Mutations in a nanobody designed against DsrE

The target is the bacterial sulfur reduction protein DsrE: MTDNVVIVLSCGTDNPNRSTRALFLAMAAHKEGKNVTVFLLDDGVNIAIQGITENIRAATGDSADDHLSYLQANNVPILVCTPCAKYRRMTEENMIEGARLATGAELIGLSCNGTVISL

The starting binder is this nanobody, numbered sequentially like the target: EVQLVESGGGLVQPGGSLRLSCAASGRTIYYYAMAWYRQAPGKGRELVAGILGKDRITYADSVKGRFTISRDNAKNTLYLQMNSLRPEDTAVYYCAASKRARRGWLSPDGSRYDYWGQGTLVTVSS

In silico complex, binder last:
């Protein structure tokens, strides 16, 4: 069993550097063989909206959009805070493939069974 | 940008085999959602097979057991091995790709794909 890592991201387009770093860390952890989950909260939920990451530009020059494509292709779970998404009128139909709505209880469960990196 | 070039089409007798290739350039396609679509004369475009990542593969019912989709990451190329070909497989075959799978990425009409090849004609007739 590989180590469990939960990347919690509370920023999206409002903080392009932080959102890019979080997605990069999820990718890096997966490449290291970790069992990775990404949990999107607050403004971070907009990362799951189809097309949004195309507009993120990080000062480090790497691409949040590319990191997200890696995560999807490797079946890394992308969990989206339900009340945060509902407030923003998001539906699973306008989300990327592989993203799903999730609860705070699920996040707490993940945090009890792994290492949390929160950005 | 990604450019896709199909090859391997041709005339083949019923029961025969062909292997289609879709060479990609511009970017590595390992992370992409990719699919083969086909369009018979006078018909709409239809899904043949789709692949996402290394292990999410789907086939249309009409080709299951006869066709195999695969991807060679080292050659940046998507393949379709077509066996036991039938006259109803006659069509122009198109390779499609999208950097990210949208919901509905296996749609019958291919509306969820950004990049398309020009197509390669497969004719199955005696």
């Amino acid at each position: 069993m590989t180590d469990n890592v939960v990347i919690v991201l509370s920023c999206g387009t409002d903080n392009p550097n932080r959102s890019t770093r979080a997605l990069f860390l999820a990718m890096a952890a997966h490449k290291e063989g970790k069992n990775v989950t990404v949990f999107l909260l607050d403004d971070g939920v907009n990362i799951a909206i189809q097309g949004i990451t195309e507009n993120i530009r990080a000062a480090t020059g790497d691409s949040a959009d590319d990191h997200l494509s890696y995560l999807q292709a490797n079946n890394v779970p992308i969990l989206v805070c339900t009340p945060c998404a509902k407030y923003r009128r998001m539906t699973e139909e306008n989300m990327i493939e592989g993203a799903r709505l999730a609860t705070g209880a699920e996040l707490i469960g993940l945090s009890c069974n792994g290492t949390v990196i929160s950005l | 940008e990604v450019q896709l070039v199909e090859s391997g089409g041709g005339l083949v007798q019923p029961g025969g085999s062909l292997r289609l290739s879709c060479a990609a350039s511009g970017r590595t396609i390992y992370y992409y959602a990719m699919a083969w679509y086909r369009q018979a004369p006078g018909k709409g475009r239809e899904l043949v097979a789709g692949i996402l990542g290394k292990d999410r593969i789907t086939y249309a019912d009409s080709v299951k057991g006869r066709f195999t989709i695969s991807r060679d990451n080292a050659k940046n190329t998507l393949y379709l091995q077509m066996n036991s070909l039938r006259p109803e497989d006659t069509a122009v075959y198109y390779c499609a790709a999208s950097k990210r799978a949208r919901r509905g990425w296996l749609s019958p009409d291919g509306s969820r794909y950004d990049y398309w090849g020009q197509g390669t004609l497969v004719t199955v007739s005696s």

Every structure and binding outcome described here is a computational prediction, not a measurement.

Design 1. Q: Assume R27K, L52G and R100K are introduced into the binder. Is binding predicted to drop? A: Yes, it is predicted to drop, and the starting design remains the baseline. There, Arg27 in CDR1 forms a salt bridge with target Asp66, and Leu52 in CDR2 grazes the target. Arg100 in CDR3 pairs with target Asp65, hydrogen-bonds to Ser69 and rests against Leu68, Gln72 and Ile96. The mutant cannot be placed reliably, so no single mutation can be blamed.

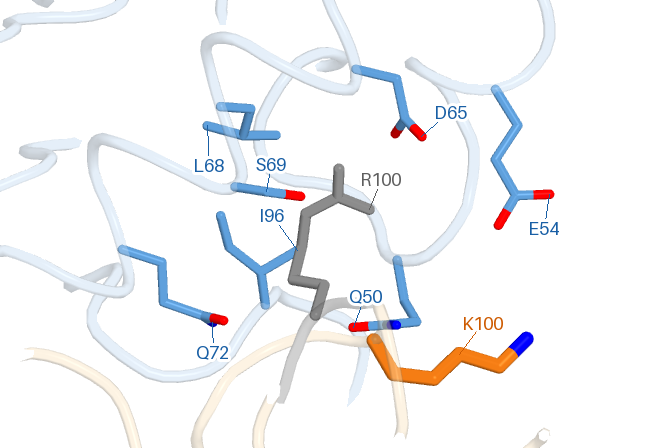
R100K overlaid on the baseline pose near target Asp65, Leu68 and Ile96, with the old side chain gray, the new one orange and target residues blue. Throughout, dashed lines are the polar contacts of just the one model drawn; only those that persist from model to model count as bonds in the text.

Design 2. Q: Do Y31L, A101S and R102D make this nanobody a weaker binder? A: Yes, it is predicted to be weaker. In the baseline, Tyr31 in CDR1 lies against target Ser69, Tyr70 and Ala73. In CDR3, the Ala101 backbone hydrogen-bonds to target Gln72 and Glu97, while Arg102 leans on target Gln50. The mutant's position is uncertain, but an aspartate may be unwelcome on this acidic surface.

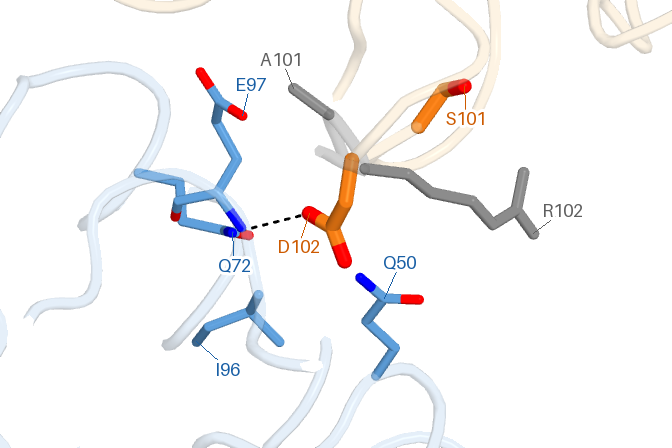
R102D and A101S with target Gln50, Gln72, Ile96 and Glu97.

Design 3. Q: Gain, loss or no change from R56E? A: A predicted loss. The binder's Arg56, in CDR2, forms a salt bridge with target Glu97 and both touches and hydrogen-bonds to Asn75. No dependable pose emerges with glutamate. The charge reversal probably turns attraction to Glu97 into repulsion.

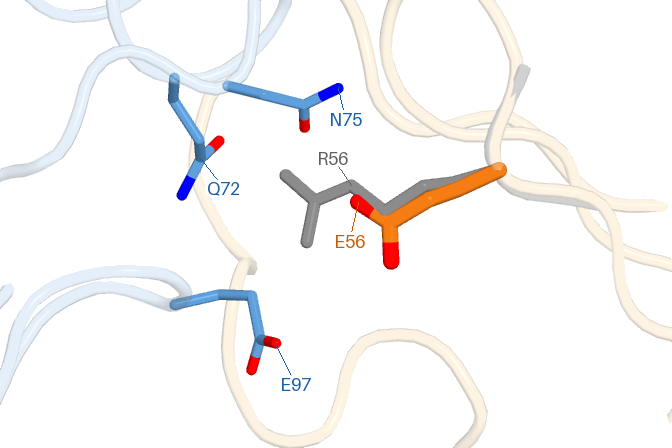
R56E overlaid on the baseline pose beside target Gln72, Asn75 and Glu97.

Design 4. Q: Assume R100Y is introduced. Is binding predicted to drop? A: No, it is predicted to rise greatly, and R100Y enters the baseline. The binder's Tyr100 gives up arginine's bonds to target Asp65 and Ser69, keeps the packing against Leu68 and Ile96, and hydrogen-bonds to Glu54 and the Gly51 backbone. The ring plausibly suits that nonpolar pair while its hydroxyl reaches polar partners. Elsewhere in the binder, Arg102 gains a salt bridge to target Glu54, and the Tyr31 and Arg103 backbones bond to target Ser69 and Gln50, respectively, although Lys99 loses its bridge to target Asp65.

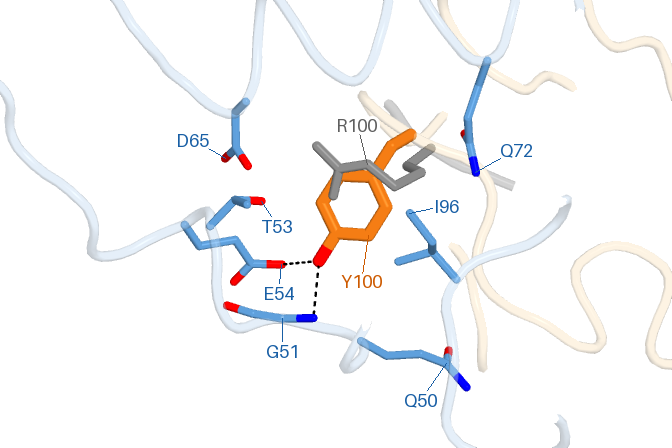
R100Y with target Gly51, Glu54, Asp65 and Ile96.

Design 5. Q: Do G53N, R56L and R103E weaken binding? A: Yes, the predicted binding is much weaker, with no trustworthy pose. In CDR2, Gly53 only brushes target Ala73, but Arg56 pairs with target Glu97, as leucine cannot. In CDR3, Arg103 lies along target Glu92 and Glu93 and hydrogen-bonds to the target backbone at Glu92, Ile96 and Ala99. A glutamate there would likely be repelled, though its share of the loss is unknown.

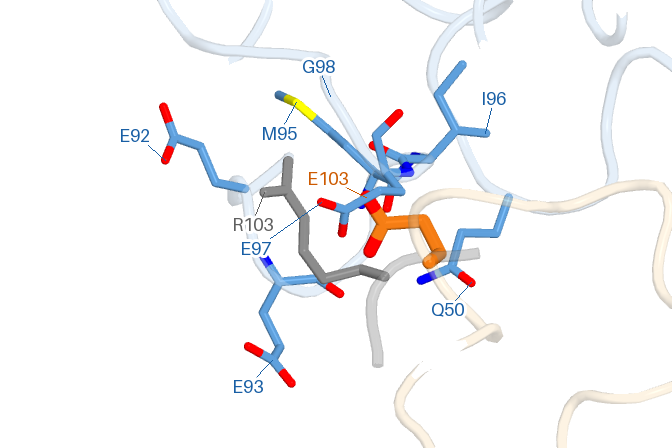
R103E overlaid on the baseline pose near target Glu92, Glu93 and Ile96.

Design 6. Q: Gain, loss or no change from Y30S, K99R and W105K? A: A predicted loss, with a shifted pose. In CDR3, Lys99 pairs with target Asp66 and bonds through its backbone to Ser69, whereas Arg99 pairs with target Asp65. Trp105, in the same loop, rests on target Glu97, but Lys105 finds no lasting partner. In CDR1, Ser30 grazes target Ala73, where Tyr30 has no steady contact. The binder's Tyr31 also loses its bond to target Ser69 and its packing on Tyr70, and binder Tyr100 leaves target Leu68. The reduced packing may explain the result.

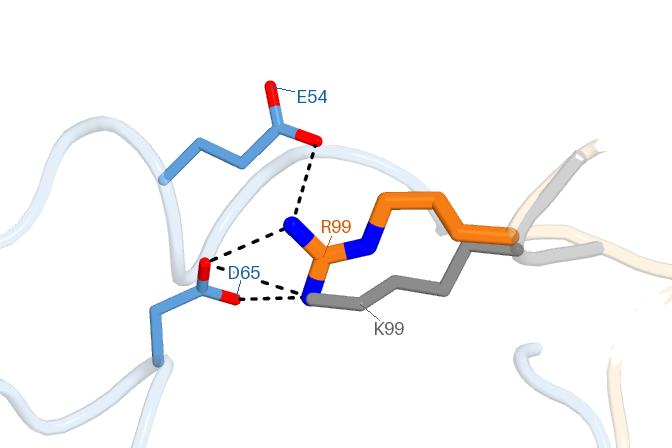
K99R beside target Glu54 and Asp65, with the old binder overlaid on the new pose.

Design 7. Q: Assume Y31F, R103K and W105Y are introduced. Is binding predicted to drop? A: Yes, it is predicted to drop sharply. The binder's Phe31 and Tyr105 keep their predecessors' contacts, and its Arg56 gains a bond to the backbone of target Gln72. Lys103, however, merely skims the target. Lysine retains the charge but lacks arginine's branched tip, which can hold several backbone oxygens at once. That makes R103K the likeliest cause, though it is not tested alone.

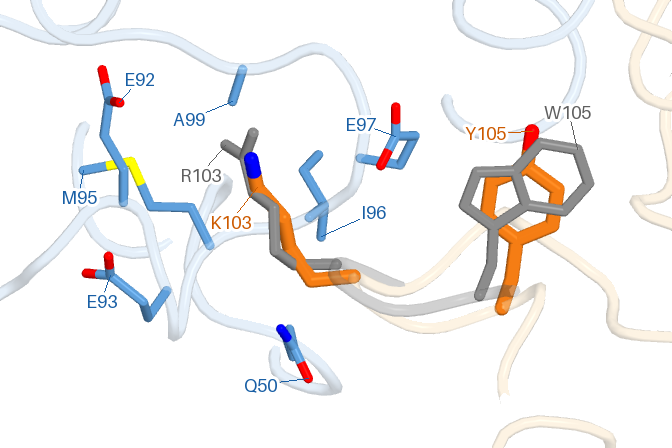
R103K and W105Y with target Glu92, Ile96, Glu97 and Ala99.

Design 8. Q: Do Y30R, Y32P and K99R make this a weaker binder? A: Yes, far weaker in the prediction, and its placement is unclear. In CDR1, Tyr30 has no steady partner and Tyr32 only brushes target Ser69, so their contacts explain little. Proline might distort that loop, and arginine might disturb the pairing of binder Lys99 with target Asp66.

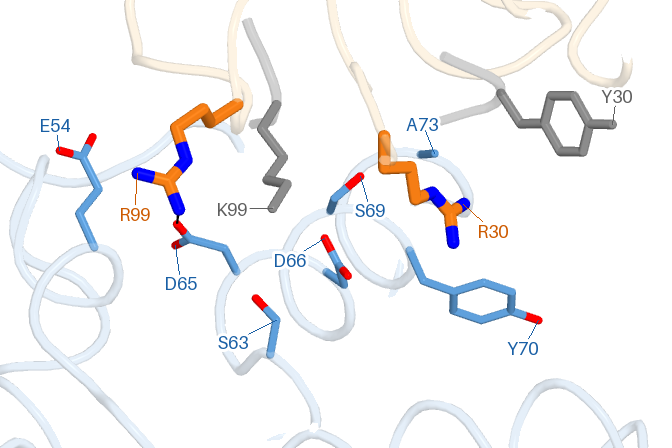
K99R and Y30R with target Asp65, Asp66, Tyr70 and Ala73.

Design 9. Q: Gain, loss or no change from Y32D, R56L and R102K? A: A large predicted loss, without a settled pose. The binder's Asp32 brings negative charge toward an acidic surface, and Leu56 cannot keep the salt bridge to target Glu97. The binder's Arg102 touches target Gln50 and pairs with Glu54, which the shorter lysine may reach less well. Any of these could contribute.

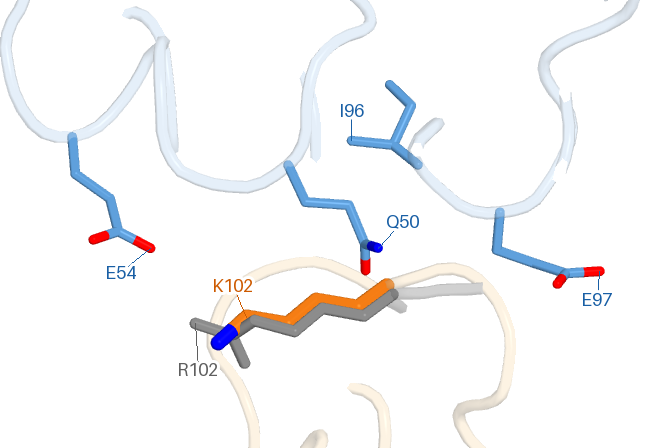
R102K with target Gln50, Glu54, Ile96 and Glu97.

Design 10. Q: Assume D55H, R103N and W105N are introduced. Is binding predicted to drop? A: Yes, a steep drop is predicted. Asp55 in CDR2 hydrogen-bonds to target Asn75, while the binder's Arg103 and Trp105 cover the target stretch from Glu92 to Ala99. The new contacts cannot be established, but two short asparagines probably lack the reach of the side chains they replace.

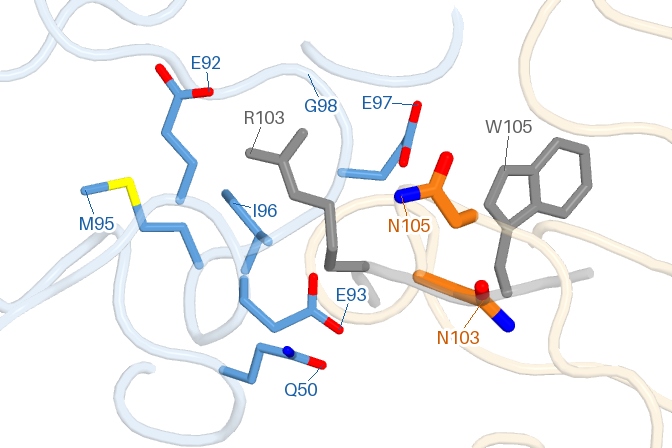
R103N and W105N overlaid on the baseline pose near target Glu92, Glu93 and Glu97.

Design 11. Q: Do Y31F, K99R and Y100R weaken binding? A: Yes, the computed binding is far weaker, and no reliable pose results. The binder's Phe31 keeps its contacts in design 7, so suspicion falls on CDR3. Restoring Arg100 undoes the favorable mutation of design 4, removing the tyrosine that bonds to target Gly51 and Glu54. K99R may add to the cost.

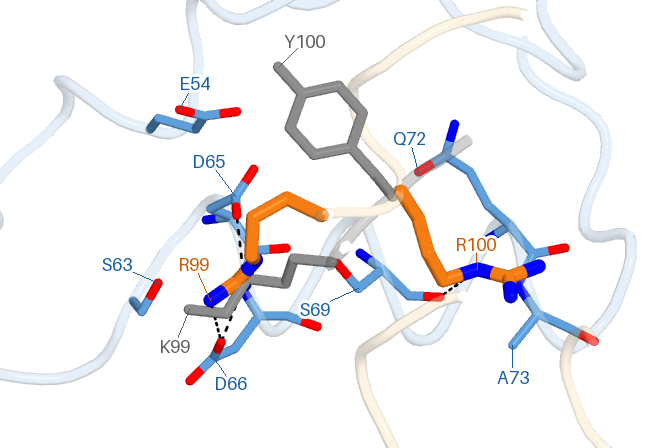
Y100R and K99R with target Glu54, Asp65, Asp66 and Ser69.

Design 12. Q: Gain, loss or no change from R27K, Y100N and R112Q? A: A large predicted loss. The binder's Lys27 preserves the salt bridge to target Asp66, and Gln112 in CDR3 gives up only a glancing contact with target Gln50. Asn100 bonds to target Asp65 and Ser69 instead of Gly51 and Glu54, and no longer reaches Ile96. Binder Lys99 regains its bridge to target Asp65, but Arg102 loses its bridge to target Glu54, and Arg103 loses contacts with target Gln50 and Glu93. A small polar residue at 100 may support the loop poorly despite its new hydrogen bonds.

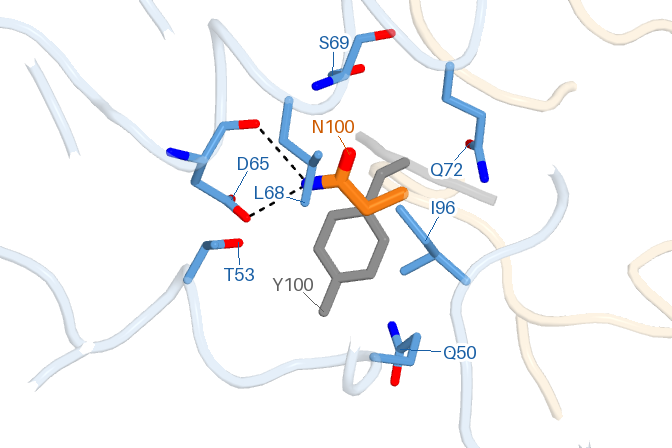
Y100N with target Asp65, Leu68, Ser69 and Ile96.

Design 13. Q: Assume G53E, R56T and A101K are introduced. Is binding predicted to drop? A: Yes, it is predicted to drop heavily, leaving the pose unresolved. The binder's Ala101 sits close enough for its backbone to bond to target Gln72 and Glu97, so a long lysine may crowd the site. In CDR2, Thr56 cannot form the bridge to target Glu97, and Glu53 adds bulk and charge near target Ala73.

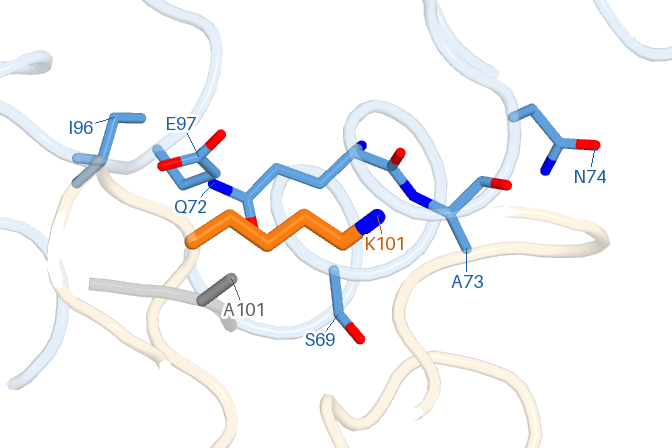
A101K overlaid on the baseline pose near target Gln72, Ile96 and Glu97.

Design 14. Q: Does W105K alone make this a weaker binder? A: Yes, it is predicted to be much weaker. The binder's Trp105 lies against target Glu97, and with lysine there the nanobody has no convincing placement. In this baseline, a broad ring seems more useful than another positive charge, even beside a glutamate.

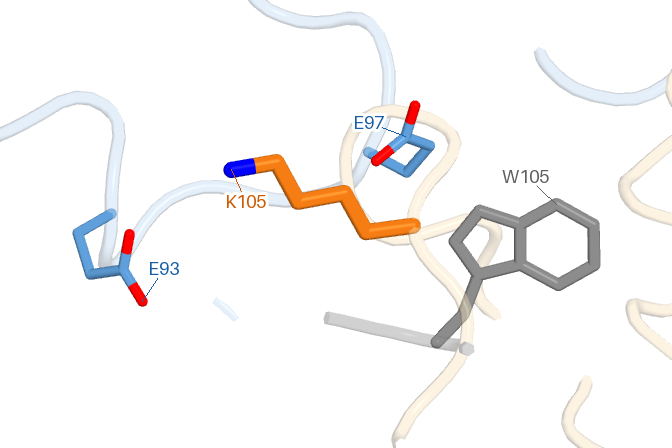
W105K overlaid on the baseline pose beside target Glu93 and Glu97.

Design 15. Q: Gain, loss or no change from R103H? A: A large predicted loss, which isolates the importance of the binder's Arg103 in this baseline. The mutant's pose is uncertain. Histidine is shorter and mostly neutral, so it probably neither reaches the same backbone oxygens nor complements target Glu92 and Glu93.

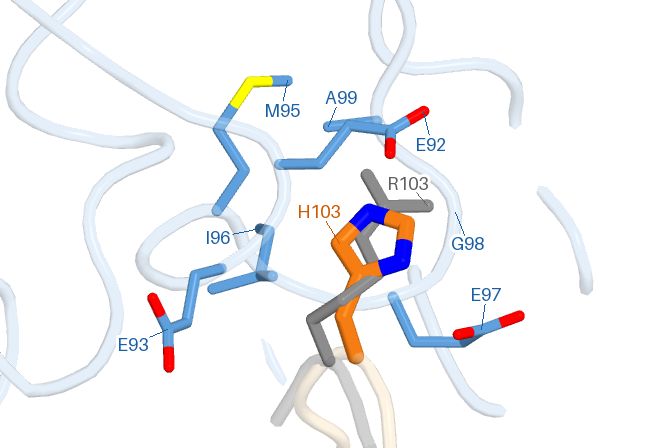
R103H with target Glu92, Glu93, Ile96 and Ala99.

Design 16. Q: Assume R103Q is introduced. Is binding predicted to drop? A: Yes, a large drop is predicted, again with no dependable pose. Glutamine can donate hydrogen bonds, but it is neutral and shorter than arginine. Polarity alone appears insufficient to hold the target backbone at Glu92, Ile96 and Ala99.

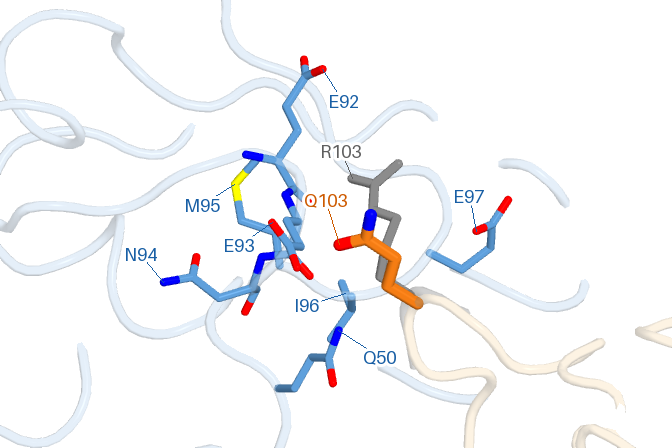
R103Q with target Gln50, Glu92, Glu93 and Ile96.

Design 17. Q: Do S98V, Y100L and W105K make this a weaker binder? A: No, it is predicted to be a stronger one, and all three mutations enter the baseline. The pose shifts. In CDR3, Val98, like serine before it, has no steady target contact. Leu100 trades tyrosine's contacts for packing against target Ser69, Gln72 and Ala73, with a backbone bond to Gln72. Lys105 lies against target Glu92 and Met95 rather than Glu97, forms a salt bridge with Glu92, and bonds to the target backbone at Met95 and Ala99. The binder's Tyr30 now engages target Tyr70, Ala73 and Asn74, although its Tyr31 and Lys99 lose their backbone bonds to target Ser69, and Tyr31 leaves Ala73. Since W105K alone is unfavorable, one or both companion mutations probably reposition the loop so that lysine finds partners.

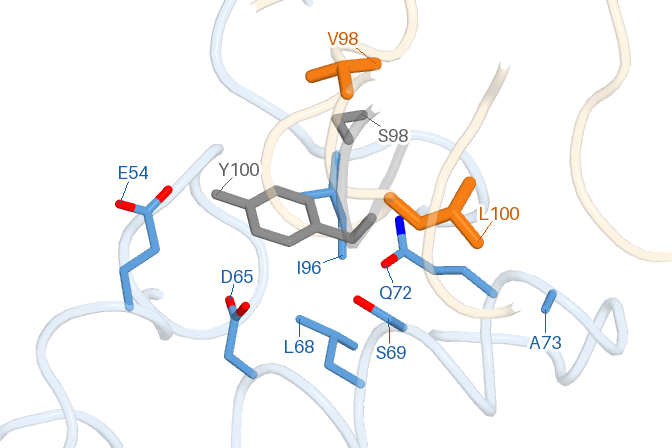
Y100L and S98V with target Leu68, Ser69, Gln72 and Ala73.

Design 18. Q: Gain, loss or no change from K99R? A: A predicted loss. The binder's Arg99 pairs with target Asp65 and Asp66 just as Lys99 does, so those contacts do not explain it. Nearby, backbone bonds from binder Ala101 to target Ser69 and from binder Arg102 to target Gln50 disappear, suggesting that the bulkier arginine nudges CDR3 out of position.

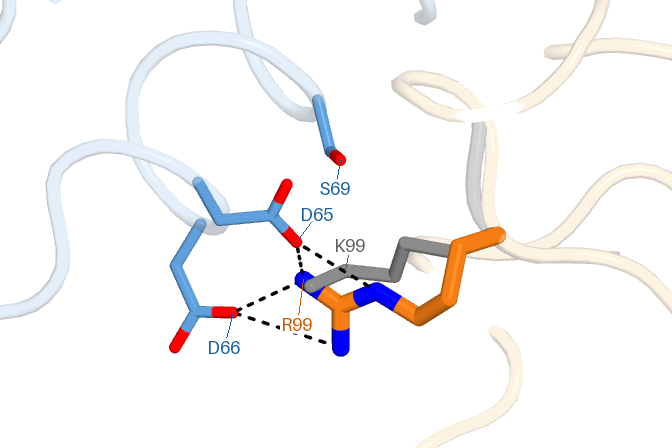
K99R with target Asp65, Asp66 and Ser69.

The best design overall is design 17, which differs from the start by S98V, R100L and W105K. It is predicted to bind far better than the starting nanobody, with moderate confidence in the modelled interface.

Its sequence is: EVQLVESGGGLVQPGGSLRLSCAASGRTIYYYAMAWYRQAPGKGRELVAGILGKDRITYADSVKGRFTISRDNAKNTLYLQMNSLRPEDTAVYYCAAVKLARRGKLSPDGSRYDYWGQGTLVTVSS

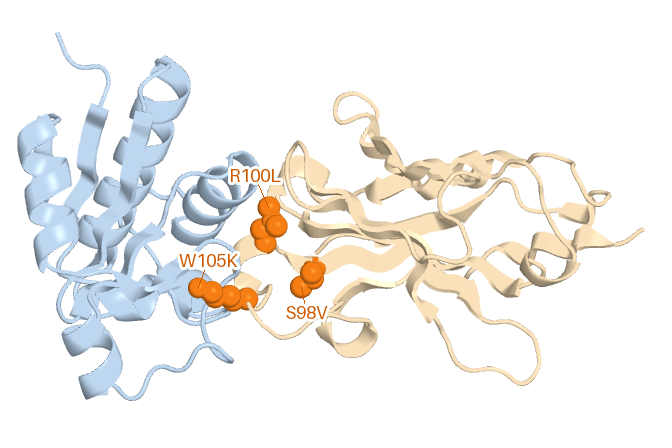
The whole final complex, with the target pale blue, the binder pale orange and side chains that differ from the start as orange spheres.

The predictions favor a binder that meets this acidic surface with well-placed positive charges: Arg27 for target Asp66, Arg56 for Glu97, Lys99 for Asp65 and Asp66, and Arg102 for Glu54. They also favor aromatic residues at binder positions 30 and 31 against target Tyr70, and a sizeable uncharged residue at 100, either tyrosine or, alongside Val98 and Lys105, leucine. A small Ala101 probably lets the loop's backbone approach the target. Binder position 105 depends on context, with tryptophan preferred beside Tyr100 and lysine fitting the shifted pose.

The predictions argue against a negative charge at binder position 56, arginine at 99 or 100, and W105K on its own. They also favor keeping Arg103, since every replacement tried in the Tyr100 baseline fares much worse, although in the final pose it bonds only through its backbone to target Glu97. Matching the target's charge appears to help only when the side chain's shape and the loop's position also fit.